Designing a nanobody against a ribonuclease P protein

The target is the protein component of ribonuclease P, the enzyme that trims precursor transfer RNAs, from Terriglobia.

Target sequence: MTNGPSATRNSSNTGGAGLERFPRSKRLTRSAEFRIVYDRGTRVVSPYFVAFCWQSGSGEARVGFTAPRALGKAVVRNRMRRRVRETIRRRLWRVAPGWWIVFNLRKACLDAPQHELDAAVDRVVAQCAS

The site spans strands, helices and loops, with arginines such as R43, R106 and R123 alongside the aromatic F34, Y38 and F52.

Starting nanobody: QVQLAETGGGLVQPGGARTLSCAASESIFSKYSMGWYRQAPGKPRELVAEIRKNGRTNYGDSLKGRFTISRDNAANTVNLQMNNLAPEDTALYYCNADLVTMDVNKDYWGQGTQVTVSS

Folding the sequences together gives this model.
């Protein structure tokens, strides 16, 4: 299985940031935005998350995360969030403009083998390639 | 305790039709989005159709518009009408109900009902 070409594009050694950045403009953070995506988005279900994908019609691709409190303590939820965020960050270049994606996390993502998490996120990105 | 119960699976000839039904408790039916997913051997589970509480529907791309989902509020069922069935539609079909908000992620899955399309 190919993980996409971006995995080893390499940054420079001069303290360069990764080429697959996740800048603030690509983040969904507002409750109203999440509600739109939950209400109108197409669901992509996996053991690790339910992703909601909604074509907003314009602008750059944007990604957000939710981790329900029942999943555990804040430290645990932040680890889950970080795992999925890093996985989608490396794949954002494949997401077409206008797509908003919200990952609603499930506990299994914490200990998921990375290749399974990669495959699950690849299915989300495929929903949003055009 | 069983939360979702699927019926309507079985053997069908190519070109045939079949209706799947999923019964849910009133508390699930009144609050949750409901839908059908399917999984063929060796393939990932995929969306077939979903219908939200507000009636909005969404369908999987692989279905070419042959399937129709509907709600029967009097019976607390969600029904999937499948037309012009082909061997590639052979799969275990699962009813799903989920409620996803910023603070809640709850779902229920049925045990599945097998649909087999063979010539």
């Amino acid at each position: 299985m190919t993980n996409g070409p971006s995995a080893t594009r390499n940054s420079s050694n001069t303290g360069g940031a990764g080429l697959e950045r996740f800048p603030r403009s690509k983040r969904l953070t507002r409750s109203a935005e999440f509600r739109i995506v939950y209400d109108r988005g197409t669901r992509v279900v996996s053991p690790y998350f339910v992703a909601f994908c909604w074509q907003s019609g314009s602008g750059e691709a944007r990604v957000g995360f939710t981790a329900p409190r029942a999943l555990g303590k804040a430290v645990v939820r932040n680890r889950m969030r970080r795992r999925v965020r890093e996985t989608i960050r490396r794949r954002l270049w494949r997401v077409a403009p206008g797509w908003w994606i919200v990952f609603n996390l499930r506990k299994a993502c914490l200990d998921a083998p990375q290749h399974e998490l990669d495959a699950a996120v690849d299915r989300v990105v495929a929903q949003c390639a055009s | 305790q069983v939360q979702l119960a699927e019926t309507g699976g079985g053997l069908v000839q190519p070109g045939g039709a079949r209706t799947l039904s999923c019964a849910a408790s009133e508390s699930i039916f009144s609050k949750y989005s409901m839908g059908w997913y399917r999984q063929a051997p060796g393939k990932p589970r995929e969306l077939v159709a979903e219908i939200r509480k507000n009636g909005r529907t969404n369908y999987g791309d692989s279905l070419k518009g042959r399937f129709t989902i509907s709600r029967d509020n009097a019976a607390n069922t969600v029904n999937l009408q499948m037309n012009n069935l082909a061997p590639e539609d052979t799969a275990l079909y699962y009813c799903n109900a989920d409620l996803v908000t910023m603070d809640v992620n709850k779902d229920y899955w049925g045990q599945g009902t097998q649909v087999t399309v063979s010539s």

Numbering runs sequentially along each chain, not by an antibody scheme, and every substitution is in the binder. All structures and effects on binding here are a model's predictions, plausible but unmeasured. Each variant is compared with the working design, the best so far.

What happens with S33T and V100T? Binder S33, in CDR1, has no steady contact, while V100, in CDR3, rests against target Y38, F52 and N104.

Result: Predicted binding is greatly improved, and this becomes the working design. T33 meets target R43. T100 keeps F52 and N104 and hydrogen-bonds to target R106, while binder M102 takes up Y38. An added methyl at 33 and hydroxyl at 100 may both suit this partly polar surface, but their shares cannot be separated.

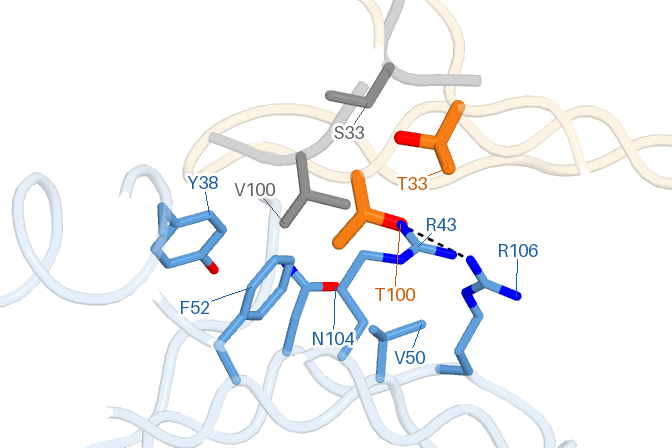
V100T and S33T near target R43, F52, N104 and R106, with old side chains gray, new ones orange and target residues blue. Dashes in these pictures mark polar contacts in a single prediction; the text goes by what most predictions agree on, which may be fewer bonds.

How do R56K and N105Y fare? Binder R56, in CDR2, contacts target R40 and the D39 backbone. Binder N105, in CDR3, touches target P68 and R106 and hydrogen-bonds to N104 and the L105 backbone.

Result: The variant is predicted to bind far worse. K56 finds the target's R40 backbone, but Y105 retains only R106. The ring probably cannot reproduce the small amide's hydrogen bonds.

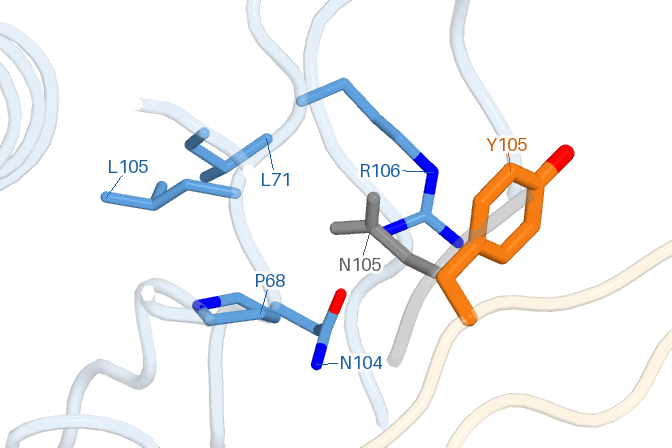
N105Y beside target P68, N104, L105 and R106.

What about E50W and R52N, both in CDR2? Binder E50 forms a salt bridge with target R43, and binder R52 hydrogen-bonds to the target backbone at Y38, D39 and G41.

Result: This pair is predicted to weaken binding sharply. W50 lies against target T42 and R43 and bonds to the R43 backbone, but offers no charge. N52 makes no lasting contact, presumably being too short.

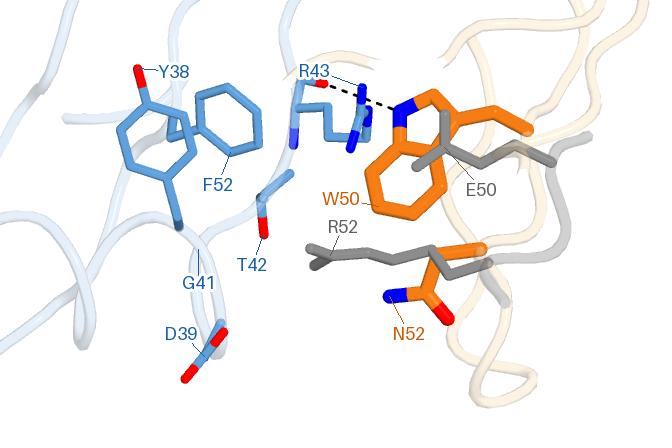
E50W and R52N near target Y38, D39, G41 and R43.

What follows from T100P and D107G in CDR3? Binder T100 contacts target F52, N104 and R106, and binder D107 forms a salt bridge with R106.

Result: Predicted binding is reduced. P100 keeps only F52, and G107 touches nothing steadily. New backbone bonds to target R43 and R69 appear elsewhere but apparently do not compensate.

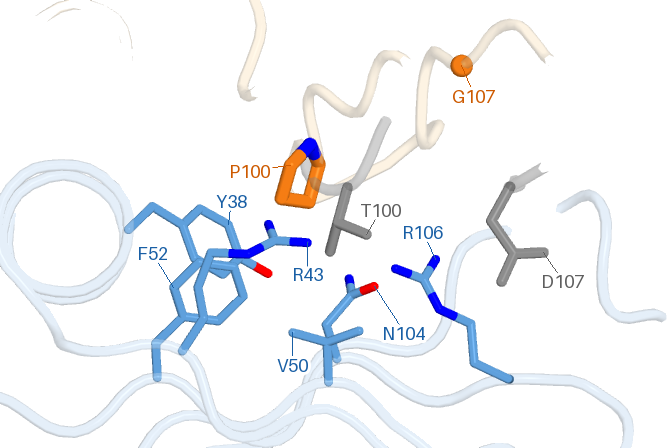
T100P and D107G near target F52, N104 and R106.

How does the design respond to D98E and D107S? Binder D98, in CDR3, forms salt bridges with target R43 and R106, the latter shared with D107.

Result: The substitutions are predicted to be very harmful. E98 bridges only to R106, and S107 loses contact. The longer acid may sit poorly between the arginines.

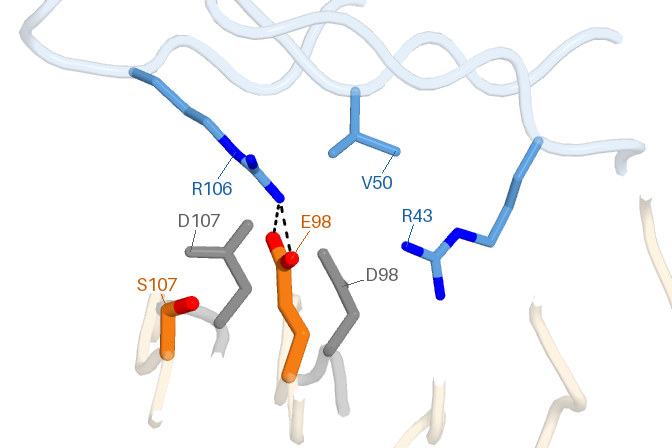
D98E and D107S with target R43, V50 and R106.

And D98E with D107E? These lengthen both binder aspartates facing target R43 and R106 while keeping their charge.

Result: Predicted binding is again greatly reduced. E98 reaches both arginines, but E107 has no steady partner. D98E is common to both variants, suggesting that geometry matters at 98 as well as charge, though it is never tested alone.

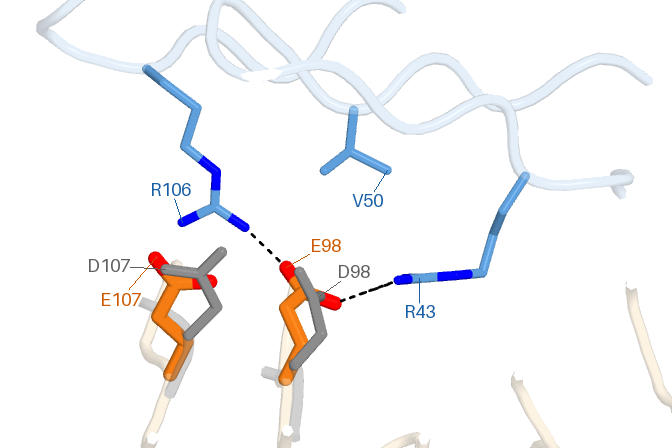
D98E and D107E with target R43, V50 and R106.

What do M102P and K106Y do in CDR3? Binder M102 lies against target S31, F34 and Y38, while binder K106 only grazes target R106.

Result: The variant is predicted to bind better and becomes the working design. P102 nestles against target Y38 and T66, and Y106 has no regular partner. Binder N58 gains a bond to the target's R43 backbone, and framework D61 a salt bridge with target R123. Proline may steady the loop, and removing lysine may ease repulsion from a basic site.

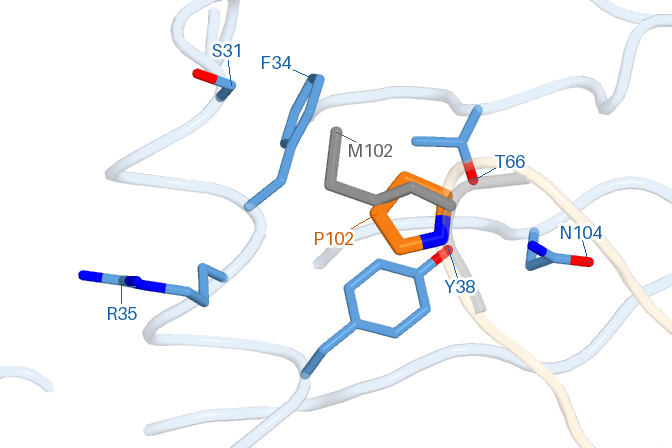
M102P among target S31, F34, Y38 and T66.

What is the effect of T100D and N105D? Binder T100 touches target F52, N104 and R106, and binder N105 touches P68 and R106 while bonding to N104 and L105.

Result: Predicted binding is severely reduced, and the model cannot place the binder reliably. Acids might pay a penalty for burial near F52, and aspartate cannot donate hydrogen bonds as asparagine does. Without a trustworthy structure, these remain guesses.

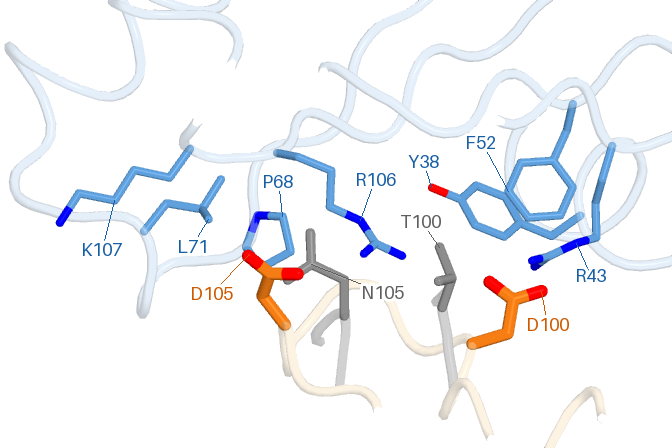
N105D and T100D laid onto the earlier design's pose, near target F52, P68 and R106.

How about E50D and R52I? Binder E50 pairs with target R43, while binder R52 leans on R43 and bonds to the Y38 and G41 backbone.

Result: They are predicted to weaken binding greatly, leaving the docking uncertain. The shorter acid may not reach R43, and isoleucine's side chain cannot hydrogen-bond.

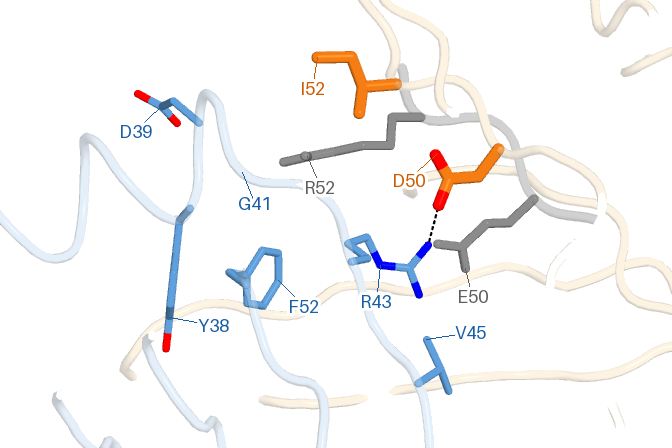
R52I and E50D near target Y38, G41 and R43.

What if T100V and P102M restore the starting residues? Binder T100 contacts target F52, N104 and R106, and P102 contacts Y38 and T66.

Result: The variant is predicted to bind much worse. V100 adds target V50 but lacks the R106 hydrogen bond, and M102 returns to S31, F34 and Y38. The binder's D61 salt bridge and its contact with target P68 vanish. Threonine and proline, as a pair, seem to seat the binder better.

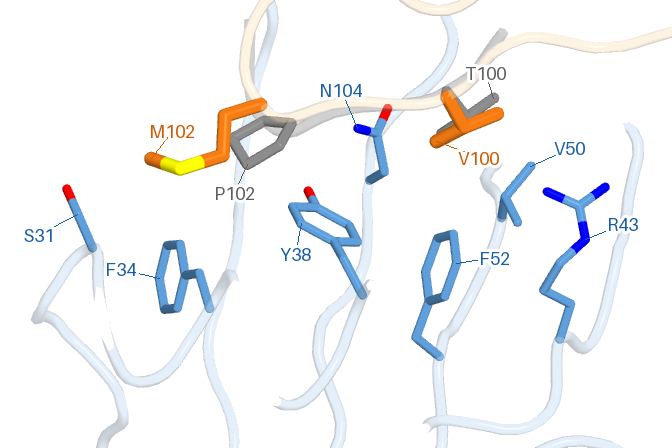
T100V and P102M near target F34, Y38, V50 and F52.

What comes of R56K with D107Q? Binder R56 now bonds to the target backbone at R40 and G41, and D107 pairs with target R106.

Result: Predicted binding is improved, making this the working design. K56 only brushes R40, and Q107 only brushes R106, so the contacts do not explain the gain. It does suggest that N105Y drove the earlier loss with R56K, and that losing the salt bridge at 107 need not be costly.

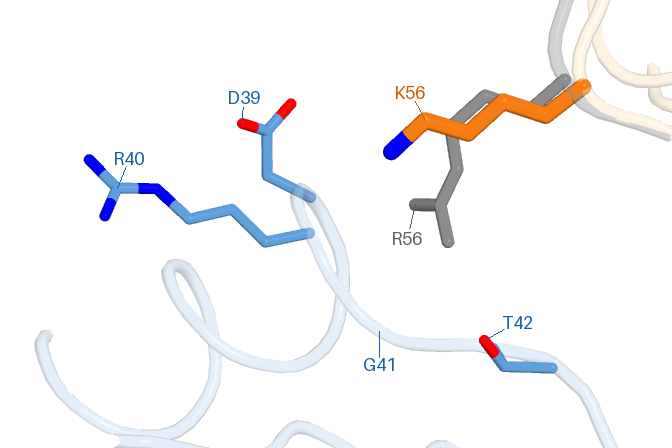
R56K beside target D39, R40, G41 and T42.

How do P102M and N105M perform? Binder P102 sits against target Y38 and T66, while binder N105 touches P68 and bonds to N104 and the L105 backbone.

Result: They are predicted to be strongly harmful. M102 touches target S31 and Y38, and M105 reaches P68, L71 and R106 without hydrogen bonds. Greasy contact seems a poor replacement for the amide, though losing proline may contribute.

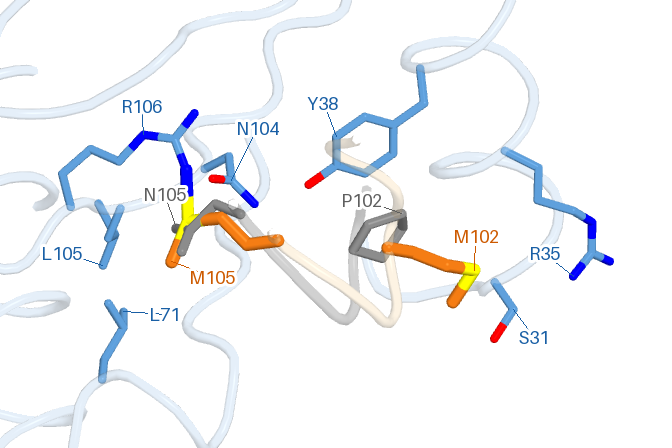
N105M and P102M near target S31, Y38, L71 and R106.

What about T33S and D98L? Binder T33 rests against target R43, and D98 bridges R43 and R106.

Result: Predicted binding is drastically reduced, and no dependable arrangement emerges. Leucine between two arginines would leave their charges unpaired, probably a bigger loss than threonine's methyl group.

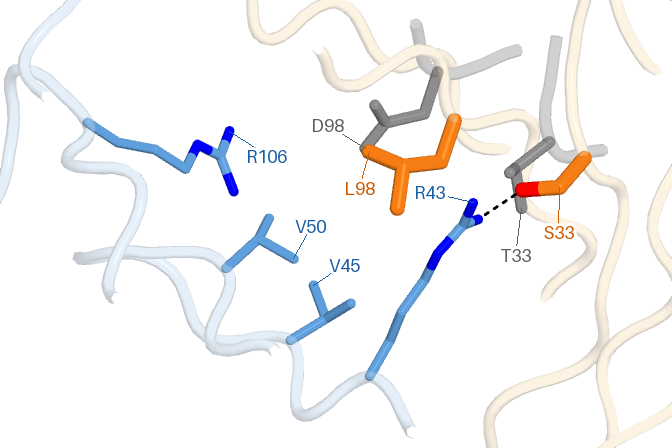
D98L and T33S near target R43, V45 and R106.

What do T100Q and V104F bring? Binder T100 lies against target F52 and N104, while binder V104, also in CDR3, skims target P68 and N104.

Result: The pair is predicted to weaken binding greatly. Q100 adds target Y38 and a hydrogen bond to R43, and F104 finds no steady partner. Despite gains elsewhere, binder T101 loses its backbone bond to target N104, and binder N105 its bond to L105. The larger side chains may push the loop out of register.

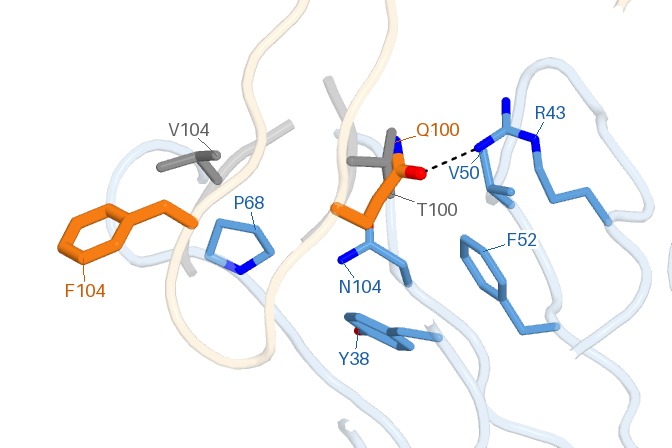
T100Q and V104F near target Y38, R43, F52, P68 and N104.

How do T100V and P102M behave now that K56 and Q107 are present? Binder T100 touches target F52 and N104, and P102 touches Y38 and T66.

Result: Predicted binding is reduced, though less sharply than before. V100 again adds target V50, M102 trades T66 for S31 and F34, and binder N105 slips off P68. T100 has no steady bond to R106 in this working design, so that bond cannot be the whole explanation.

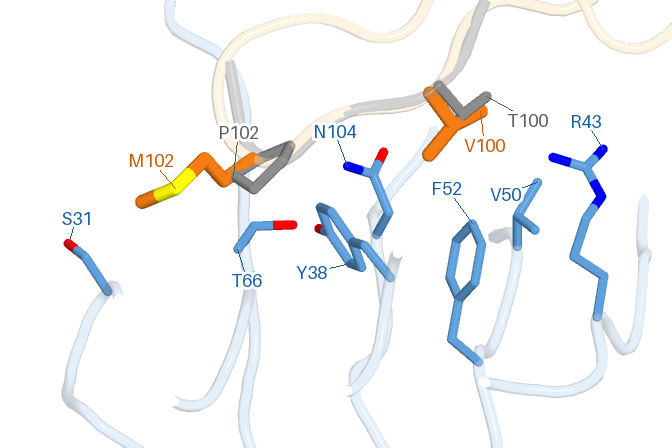
T100V and P102M near target Y38, V50, F52 and T66.

What happens with P102L and N105S? Binder P102 contacts target Y38 and T66, and binder N105 contacts P68, N104 and L105.

Result: The variant is predicted to bind far worse. L102 shifts to target F34 and R35, and S105 makes only glancing contacts. Serine is polar but probably too short for asparagine's bonds, and leucine may not hold the loop as proline does.

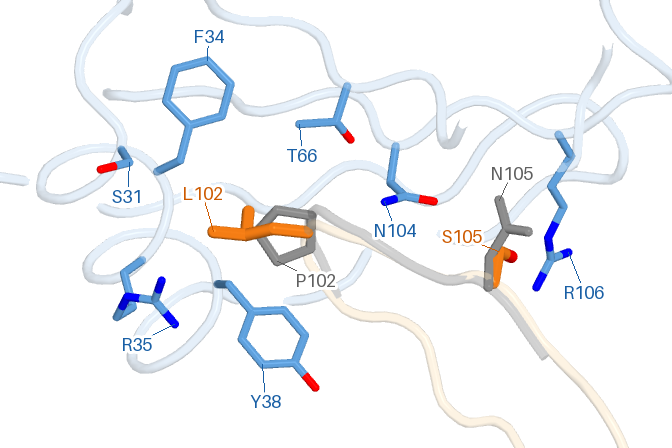
P102L and N105S near target F34, R35, Y38 and N104.

And T100E with P102V? The binder's existing threonine and proline cover target F52, N104, Y38 and T66.

Result: Predicted binding is greatly reduced, with no credible placement of the binder. As with T100D, an acid beside target F52 may be unwelcome, but the accompanying substitution clouds the inference.

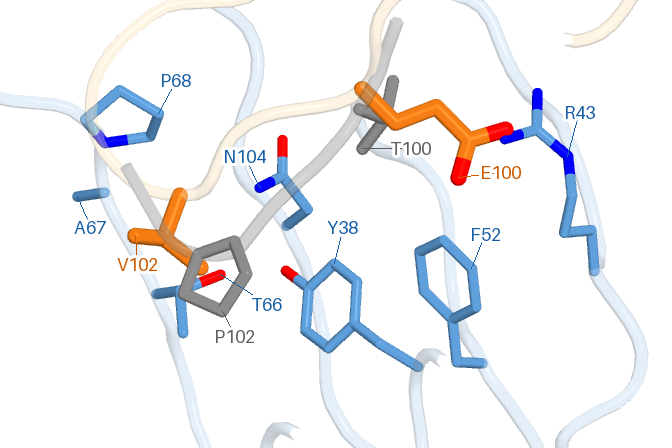
T100E and P102V laid onto the earlier design's pose, near target Y38, F52, T66 and N104.

What is the effect of D103T and Q107N in CDR3? Binder D103 lightly touches target P68 and R69, and Q107 lightly touches R106.

Result: These are predicted to weaken binding. Both new residues remain peripheral, and binder D61 loses its bridge to target R123. Removing an acid near R69 may matter, but local contacts explain little.

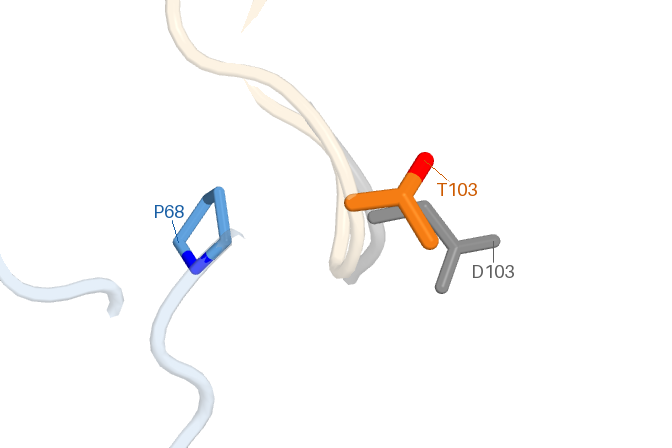
D103T beside target P68.

The best design overall carries S33T, R56K, V100T, M102P, K106Y and D107Q. It is predicted to bind far better than the start, with a confidently modelled interface.

Final sequence: QVQLAETGGGLVQPGGARTLSCAASESIFSKYTMGWYRQAPGKPRELVAEIRKNGKTNYGDSLKGRFTISRDNAANTVNLQMNNLAPEDTALYYCNADLTTPDVNYQYWGQGTQVTVSS

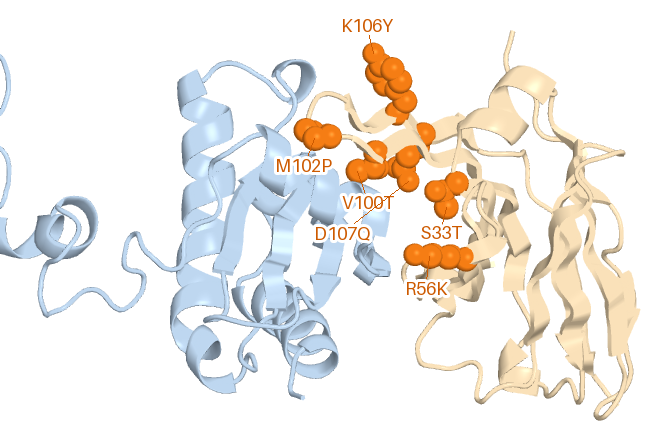
The final complex, with the target pale blue, the binder pale orange and side chains that differ from the start as orange spheres.

The predictions favor a binder that surrounds target R43, using glutamate at 50, threonine at 33 and an aspartate at 98 that also reaches target R106. Binder R52 supplies the long hydrogen-bond donor for the backbone at Y38 and G41. In the framework, L47 covers target V45 and D61 pairs with R123.

In CDR3, they favor a small, neutral threonine at 100 against target F52, proline at 102 against Y38 and T66, and asparagine at 105 bonding to target N104 and L105, supported by the binder's T101 backbone. Binder positions 56, 106 and 107 need no firm contact.

Since the substitutions come in pairs, individual preferences are inferred. The predictions argue against resizing or removing the acids at 50 and 98, shortening R52, putting charge or bulk at 100, and trading P102 or N105 for other side chains, even ones that touch more of the target.